Interviewer: The target is a phage head-tail joining protein from Paracoccaceae: MGLREIATRLIGTHGRAVTVQREPPGTPDGYGGVNPGTWTDYPATAATTLFDEELAAIAGGLMEAGDLRLCVAAEGLAITPEVGDRVVAEGETYRVIRVTTHGTDGSAAYYELQVRRDPVA

The starting binder is a nanobody, numbered sequentially rather than by an antibody scheme: QVQLVESGGGLVQAGGSLRLSCTASGRISHIFAMAWFRQAPGKEREFLATVGWIGGKKYYMDSVKGRFTISRDKGKNTVYLQMDSLKPEDTAVYYCTALVYDLPLEEYWGQGTQVTVSS

Where does it sit?

Designer: Against the target's helix running from L3 to H14, with its loops reaching nearby strands around A47, R69, C71 and Y110, and helical residues E54 to I58. All structures and binding effects here are computed, and only experiments could confirm them.

Interviewer: Take G52→E + I54→D + Y101→L + E107→L. What do the old residues touch?

Designer: On the target, G52's backbone hydrogen-bonds to H14, I54 meets D52 and L55, Y101 meets T48, T49 and R69's backbone, and E107 meets L3 and I6. Predicted affinity decreases sharply, and no reliable pose emerges. Glutamate may not fit where glycine approaches H14.

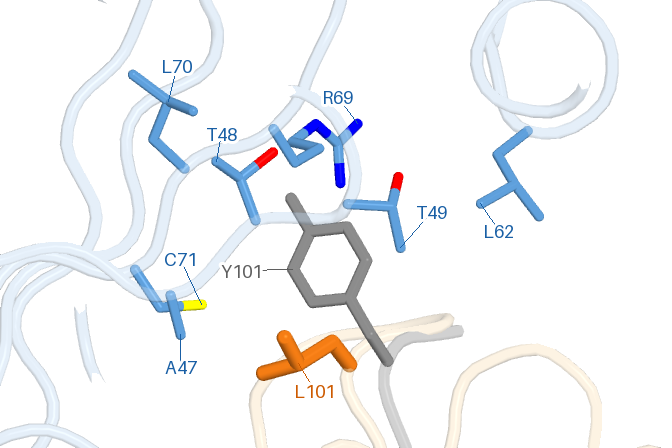
Y101→L overlaid near target T48, T49 and R69, with the old side chain gray, the new orange and target residues blue. These views use one predicted model apiece and draw its polar contacts as dashes; the text counts only contacts that most of the models share.

Interviewer: And T50→P + L103→M + L105→M?

Designer: T50 hydrogen-bonds to target H14, L103 rests on target L62 and R69, and L105 on target I11 and C71. This mutant is predicted to destabilize the complex greatly. Its placement is uncertain, but proline lacks threonine's hydroxyl and could distort the strand.

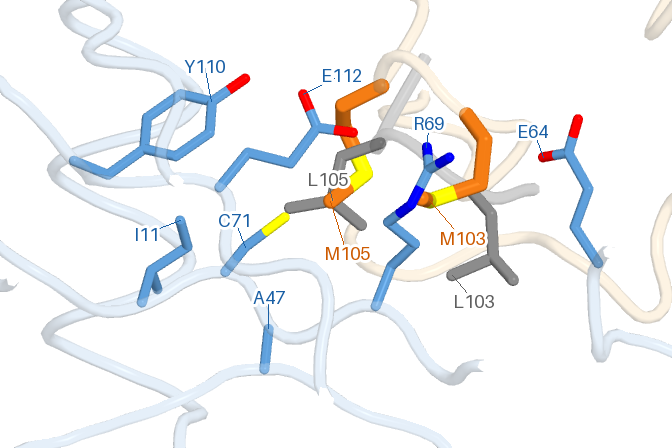
L103→M and L105→M overlaid near target I11, R69 and C71.

Interviewer: What about A33→V + I54→Q + P104→R?

Designer: A33 lies against target L10 and H14, I54 against target D52 and L55, and P104 against target E112. Predicted affinity decreases. With no dependable pose, crowding by valine is only a guess.

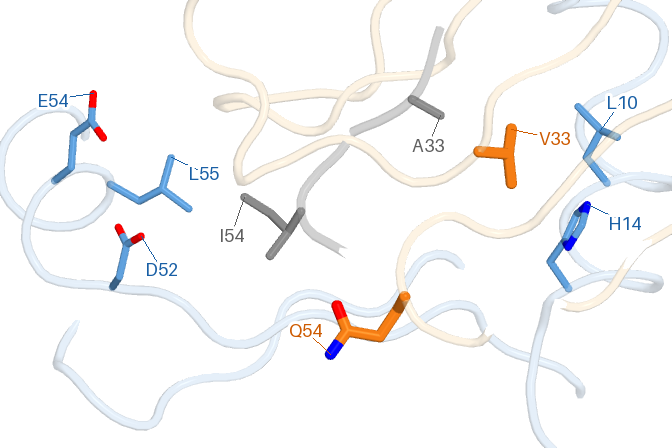
A33→V and I54→Q with target L10, H14, D52 and L55.

Interviewer: How does K57→S + Y101→L + L103→P fare?

Designer: K57 grazes target T13 and H14, while Y101 and L103 both reach target R69. Predicted affinity increases, making this the best design so far. The pose shifts: S57 hydrogen-bonds to target H14, L101 meets target C71, and P103 skims target R69 and E112. Binder L105 trades target I11 for Y110. Short serine may suit the histidine, and proline may stiffen CDR3, though neither is tested alone.

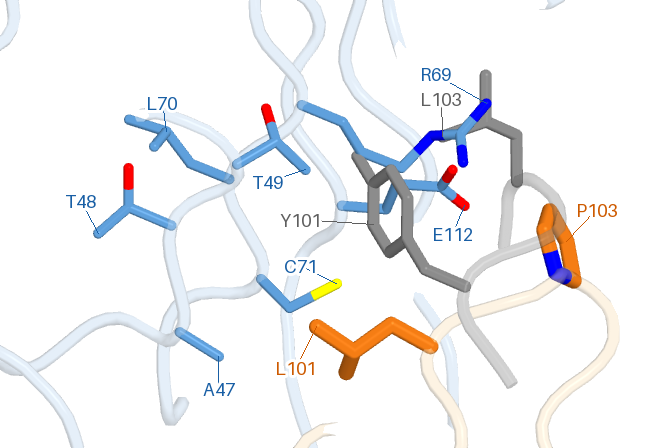
Y101→L and L103→P with target T49, R69, C71 and E112.

Interviewer: Building on that, V51→L + S57→K + T97→D?

Designer: V51 brushes target H14, S57 bonds to it, and T97 brushes target I6. The changes are predicted to destabilize the complex. Lysine loses the hydrogen bond, aspartate puts a charge near target L10, and binder F32 and L99 lose target I11. Any of these could contribute.

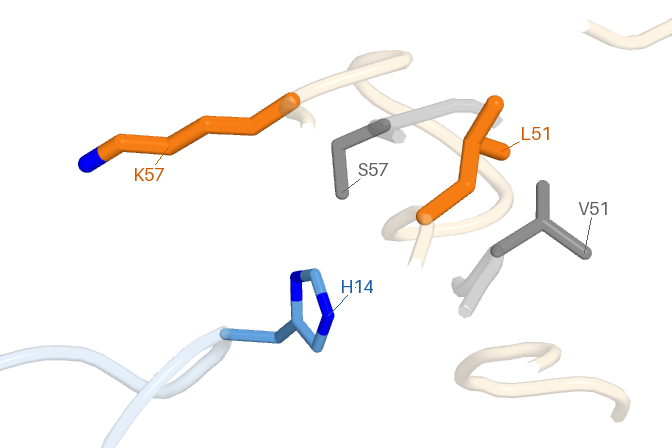
S57→K and V51→L beside target H14.

Interviewer: What happens with V51→Y + G52→S + L105→F?

Designer: V51 and G52 sit by target H14, and L105 against target Y110. There is a large decrease in predicted affinity, with no trustworthy pose. All three grow, perhaps beyond the available room.

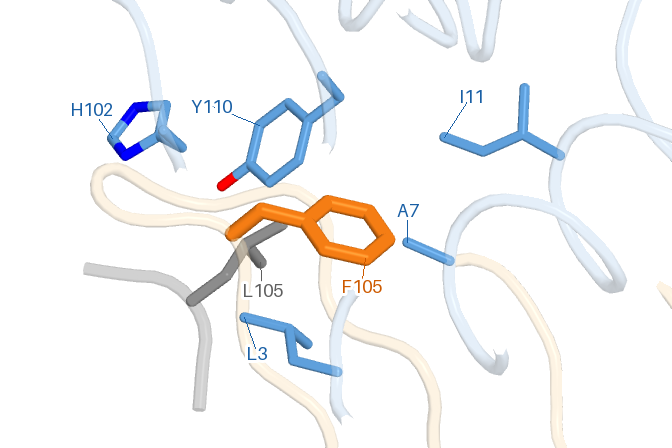
L105→F overlaid near target A7, I11 and Y110.

Interviewer: And F32→Y + S57→K + P103→E?

Designer: F32 nestles among target I11, H14 and A47, S57 bonds to H14, and P103 skims target R69 and E112. Predicted affinity decreases steeply. The pose is unresolved, but tyrosine's hydroxyl may suit that largely nonpolar spot poorly, and the serine is gone.

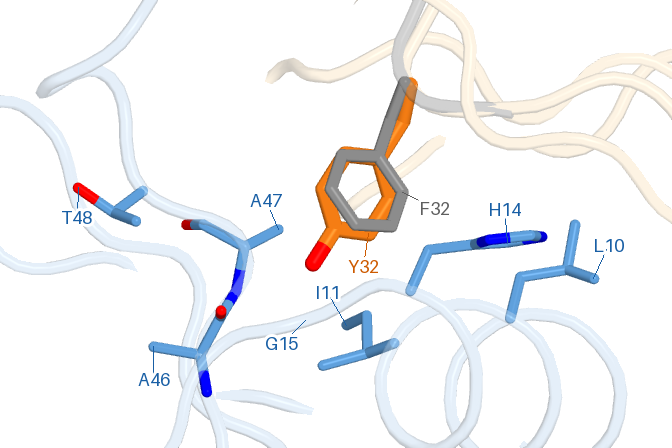
F32→Y overlaid near target I11, H14 and A47.

Interviewer: Consider H30→M + I54→Y + E106→M.

Designer: H30 touches target L55, I54 now has no stable partner, and E106 grazes target L3. A strongly destabilized complex is predicted, without a settled pose. Such sparse contacts don't explain it.

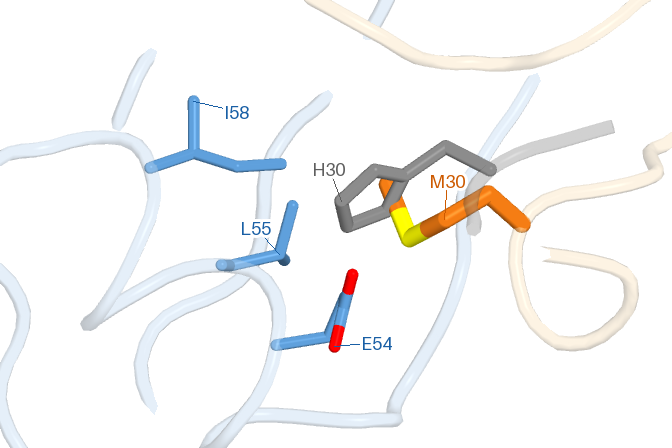
H30→M with target E54, L55 and I58.

Interviewer: What of F32→L + A35→V + T97→F + L105→N?

Designer: F32 contacts target I11, H14 and A47, A35 and T97 brush target L10 and I6, and L105 meets target Y110. Predicted affinity decreases. In a shifted pose, V35 and F97 press on L10 and I6, and N105 bonds to target G103's backbone, but L32 retains only A47. The gains apparently fail to offset the lost packing.

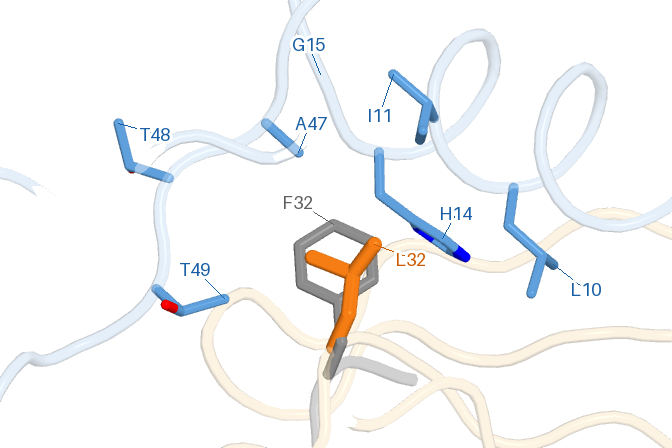
F32→L with target I11, H14 and A47.

Interviewer: How about A35→P + V51→L + S57→V + Y59→T?

Designer: A35 is near target L10, V51 and S57 are at target H14, and Y59 covers target T13. These are predicted to destabilize the complex severely. No clear pose results; valine cannot make serine's bond, and proline may disrupt the binder's sheet.

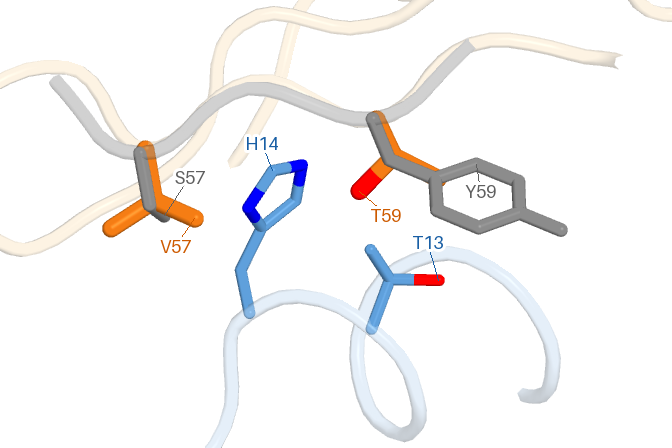
S57→V and Y59→T overlaid near target T13 and H14.

Interviewer: And F32→Y + T50→L + G52→L + P103→L?

Designer: F32 leans on target H14, T50 and G52 hydrogen-bond to it, and P103 skims target R69. Predicted affinity decreases greatly, leaving the placement uncertain. Added bulk and a missing hydroxyl probably spoil the fit around H14.

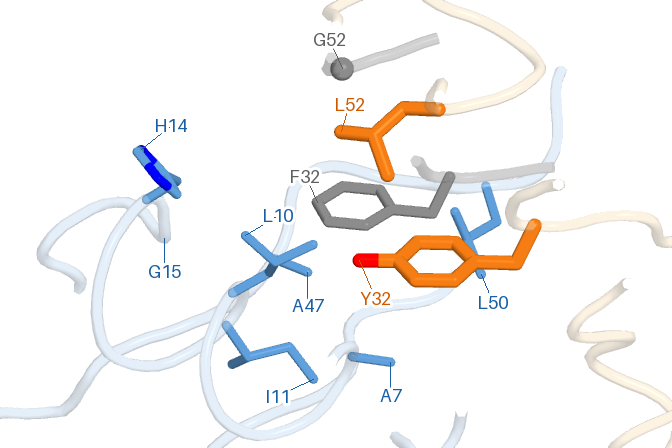
F32→Y and G52→L with target L10, I11 and H14.

Interviewer: What does G52→D + E106→D + E107→M do?

Designer: G52 bonds to target H14, and E106 grazes target L3. E107 contacts target G2, L3 and I6, bonding to L3's backbone. The predicted decrease in affinity is large, with no credible pose. Replacing the glycine is again a suspect.

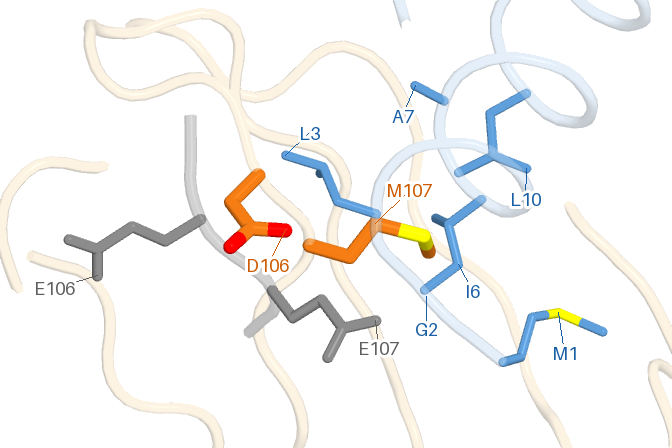
E107→M and E106→D overlaid near target G2, L3 and I6.

Interviewer: Take A35→E + G52→D + Y59→F + P103→L.

Designer: In order, the old residues lie by target L10, H14, T13 and R69. The mutant is predicted to destabilize the complex heavily. No pose is dependable, but both new acids could be costly to bury against the helix.

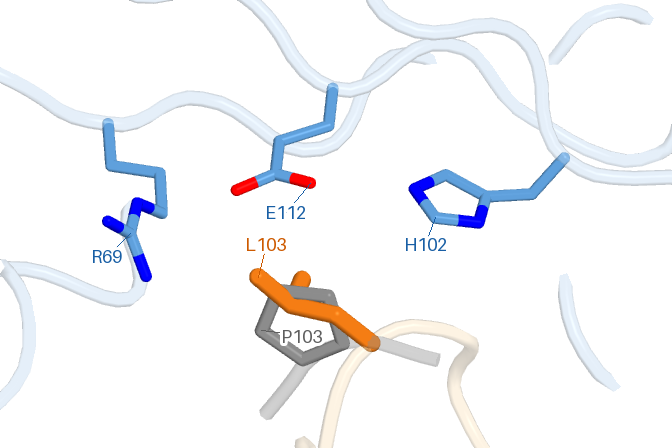
P103→L with target R69, H102 and E112.

Interviewer: And F32→L + L99→Y + E107→F?

Designer: F32 and L99 share target I11, L99 also meets target L10, and E107 caps the helix at target L3. Predicted affinity decreases drastically, and the pose is undetermined. Two new rings might crowd the helix while leucine underfills F32's place.

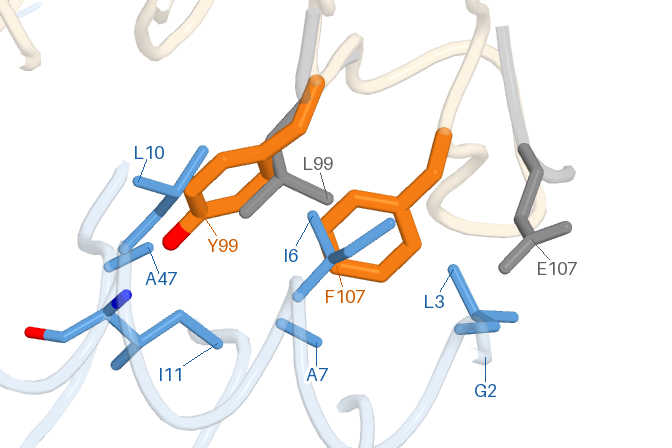
E107→F and L99→Y overlaid near target L3, I6, L10 and I11.

Interviewer: What about D102→G + P104→R + L105→I + E107→L?

Designer: D102 and P104 have no consistent contact, L105 meets target Y110, and E107 lies on target G2, L3 and I6. This is predicted to stabilize the complex and becomes the best design so far. G102's backbone bonds to target R69, I105 spans target C71 and Y110, and L107 covers L3 and I6. Binder P103 gains target E54, while R104 finds no partner. Glycine may let the loop settle, and leucine plausibly suits the greasy helix face, but the credit can't be divided.

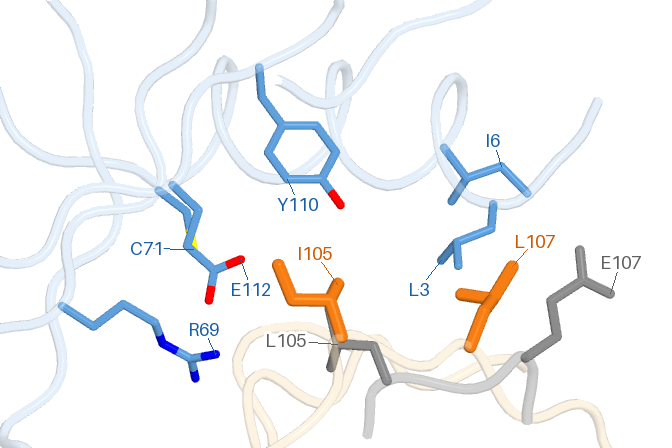
L105→I and E107→L, with the old binder overlaid, near target L3, I6, C71 and Y110.

Interviewer: From there, H30→F + F32→E + S57→D?

Designer: H30 now hydrogen-bonds to target D52, F32 sits among target I11, H14 and A47, and S57 bonds to H14. Predicted affinity decreases sharply, with no firm pose. Putting a charge in the ring's nonpolar niche is a likely cause.

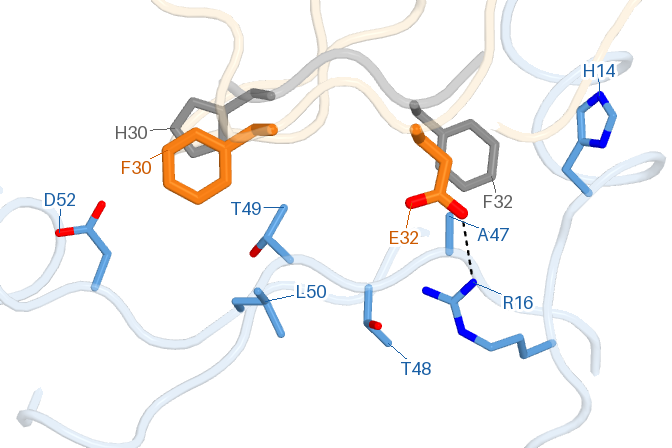
F32→E and H30→F with target H14, A47 and D52.

Interviewer: And H30→Y + F32→L + A33→L?

Designer: H30 bonds to target D52, while F32 and A33 flank target H14. The model predicts a greatly destabilized complex. The binder moves: Y30 reaches target I58, L32 only grazes target T49, and L33 stays on target L10 and H14. Binder S57 loses its H14 bond, and binder R27 its salt bridge to target E54. A smaller residue 32 beside a larger 33 may unseat the helix.

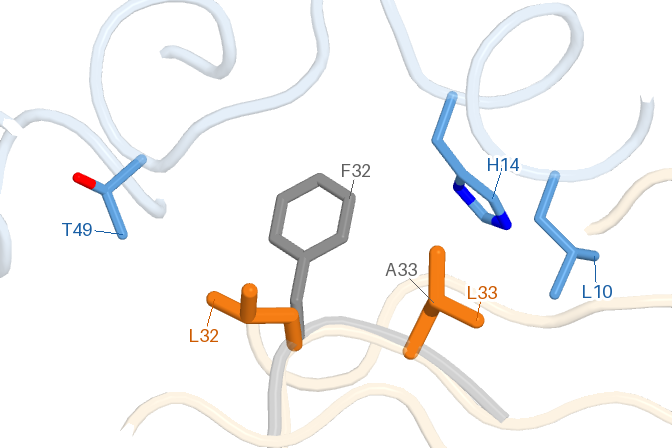
F32→L and A33→L, with the old binder overlaid, near target L10, H14 and T49.

Interviewer: How does L99→F + E106→Q + L107→K do?

Designer: L99 rests on target A7 and L10, E106 brushes target L3, and L107 covers L3 and I6. Predicted affinity decreases by a wide margin. Lacking a reliable pose, I can only infer that the ring is too large or lysine unwelcome on this face.

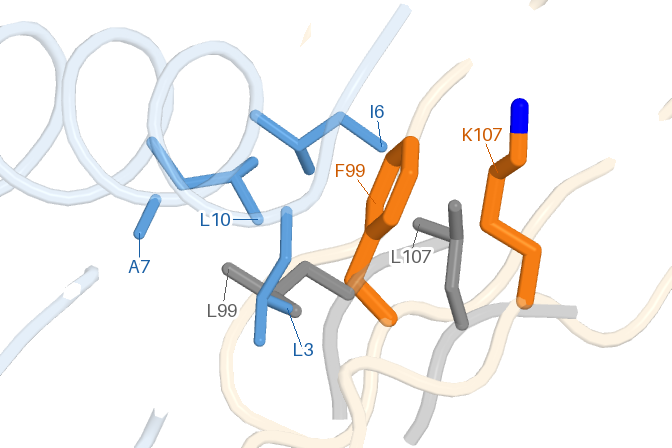
L99→F and L107→K with target L3, I6, A7 and L10.

Interviewer: And I28→T + H30→S + I54→D?

Designer: Only H30 has a lasting contact, its bond to target D52. Predicted affinity increases, so these changes are kept. None of the new residues touches the target consistently, so contacts don't explain the gain. Small polar groups may simply suit exposed loops.

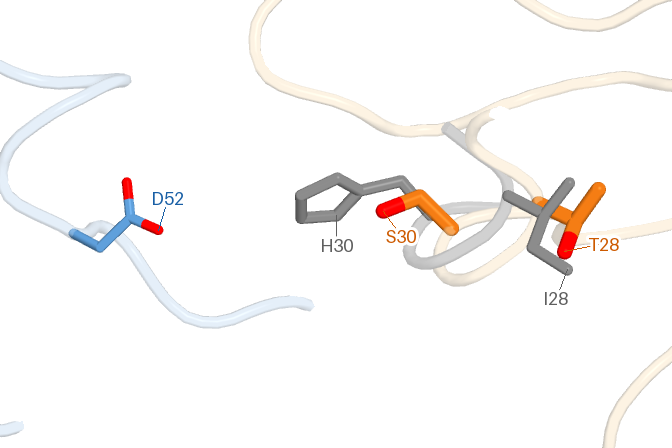
H30→S and I28→T near target D52.

Interviewer: Which design comes out best overall?

Designer: That one, with far higher predicted affinity than the start and a confidently modelled interface. It carries I28→T + H30→S + I54→D + K57→S + Y101→L + D102→G + L103→P + P104→R + L105→I + E107→L.

Its sequence is: QVQLVESGGGLVQAGGSLRLSCTASGRTSSIFAMAWFRQAPGKEREFLATVGWDGGSKYYMDSVKGRFTISRDKGKNTVYLQMDSLKPEDTAVYYCTALVLGPRIELYWGQGTQVTVSS

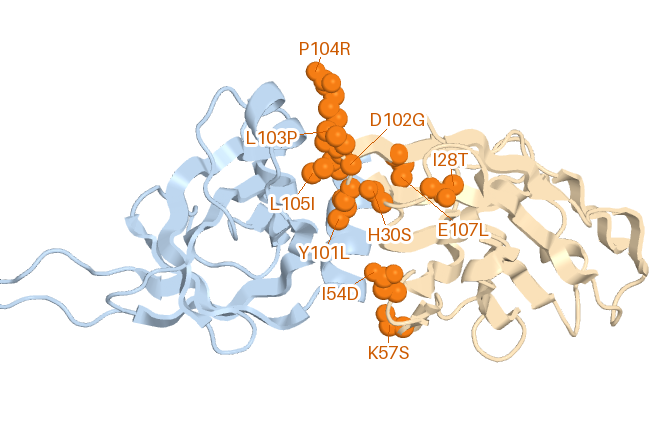
The final complex, with the target pale blue, the binder pale orange and changed side chains as orange spheres.

Interviewer: So what does this target want from a binder?

Designer: The predictions favor a close fit around target H14: hydrogen bonds from binder T50, S57 and G52's backbone, with F32's ring and small A33 alongside. Every mutant replacing F32 or G52 fares worse, although other changes always accompany them.

They also favor nonpolar cover along that helix, with binder L99 on A7 and L10, L107 on L3 and I6, and framework F37 and W109 on I6. Binder F47 and Y59 cover target R9 and T13. In CDR3, the backbones of L101 and G102 bond to target R69, P103 meets target E54 and I58, and I105 sits on target C71 and Y110. Binder positions 28, 30 and 54 can be small and polar.

They disfavor extra bulk or charge around target H14, aromatics at binder 99, and proline at binder 35 or 50. These are inferences from grouped changes: Y101→L, I54→D, P104→R and E107→L each appear in both losing and winning mutants, so one poor combination does not rule out its parts.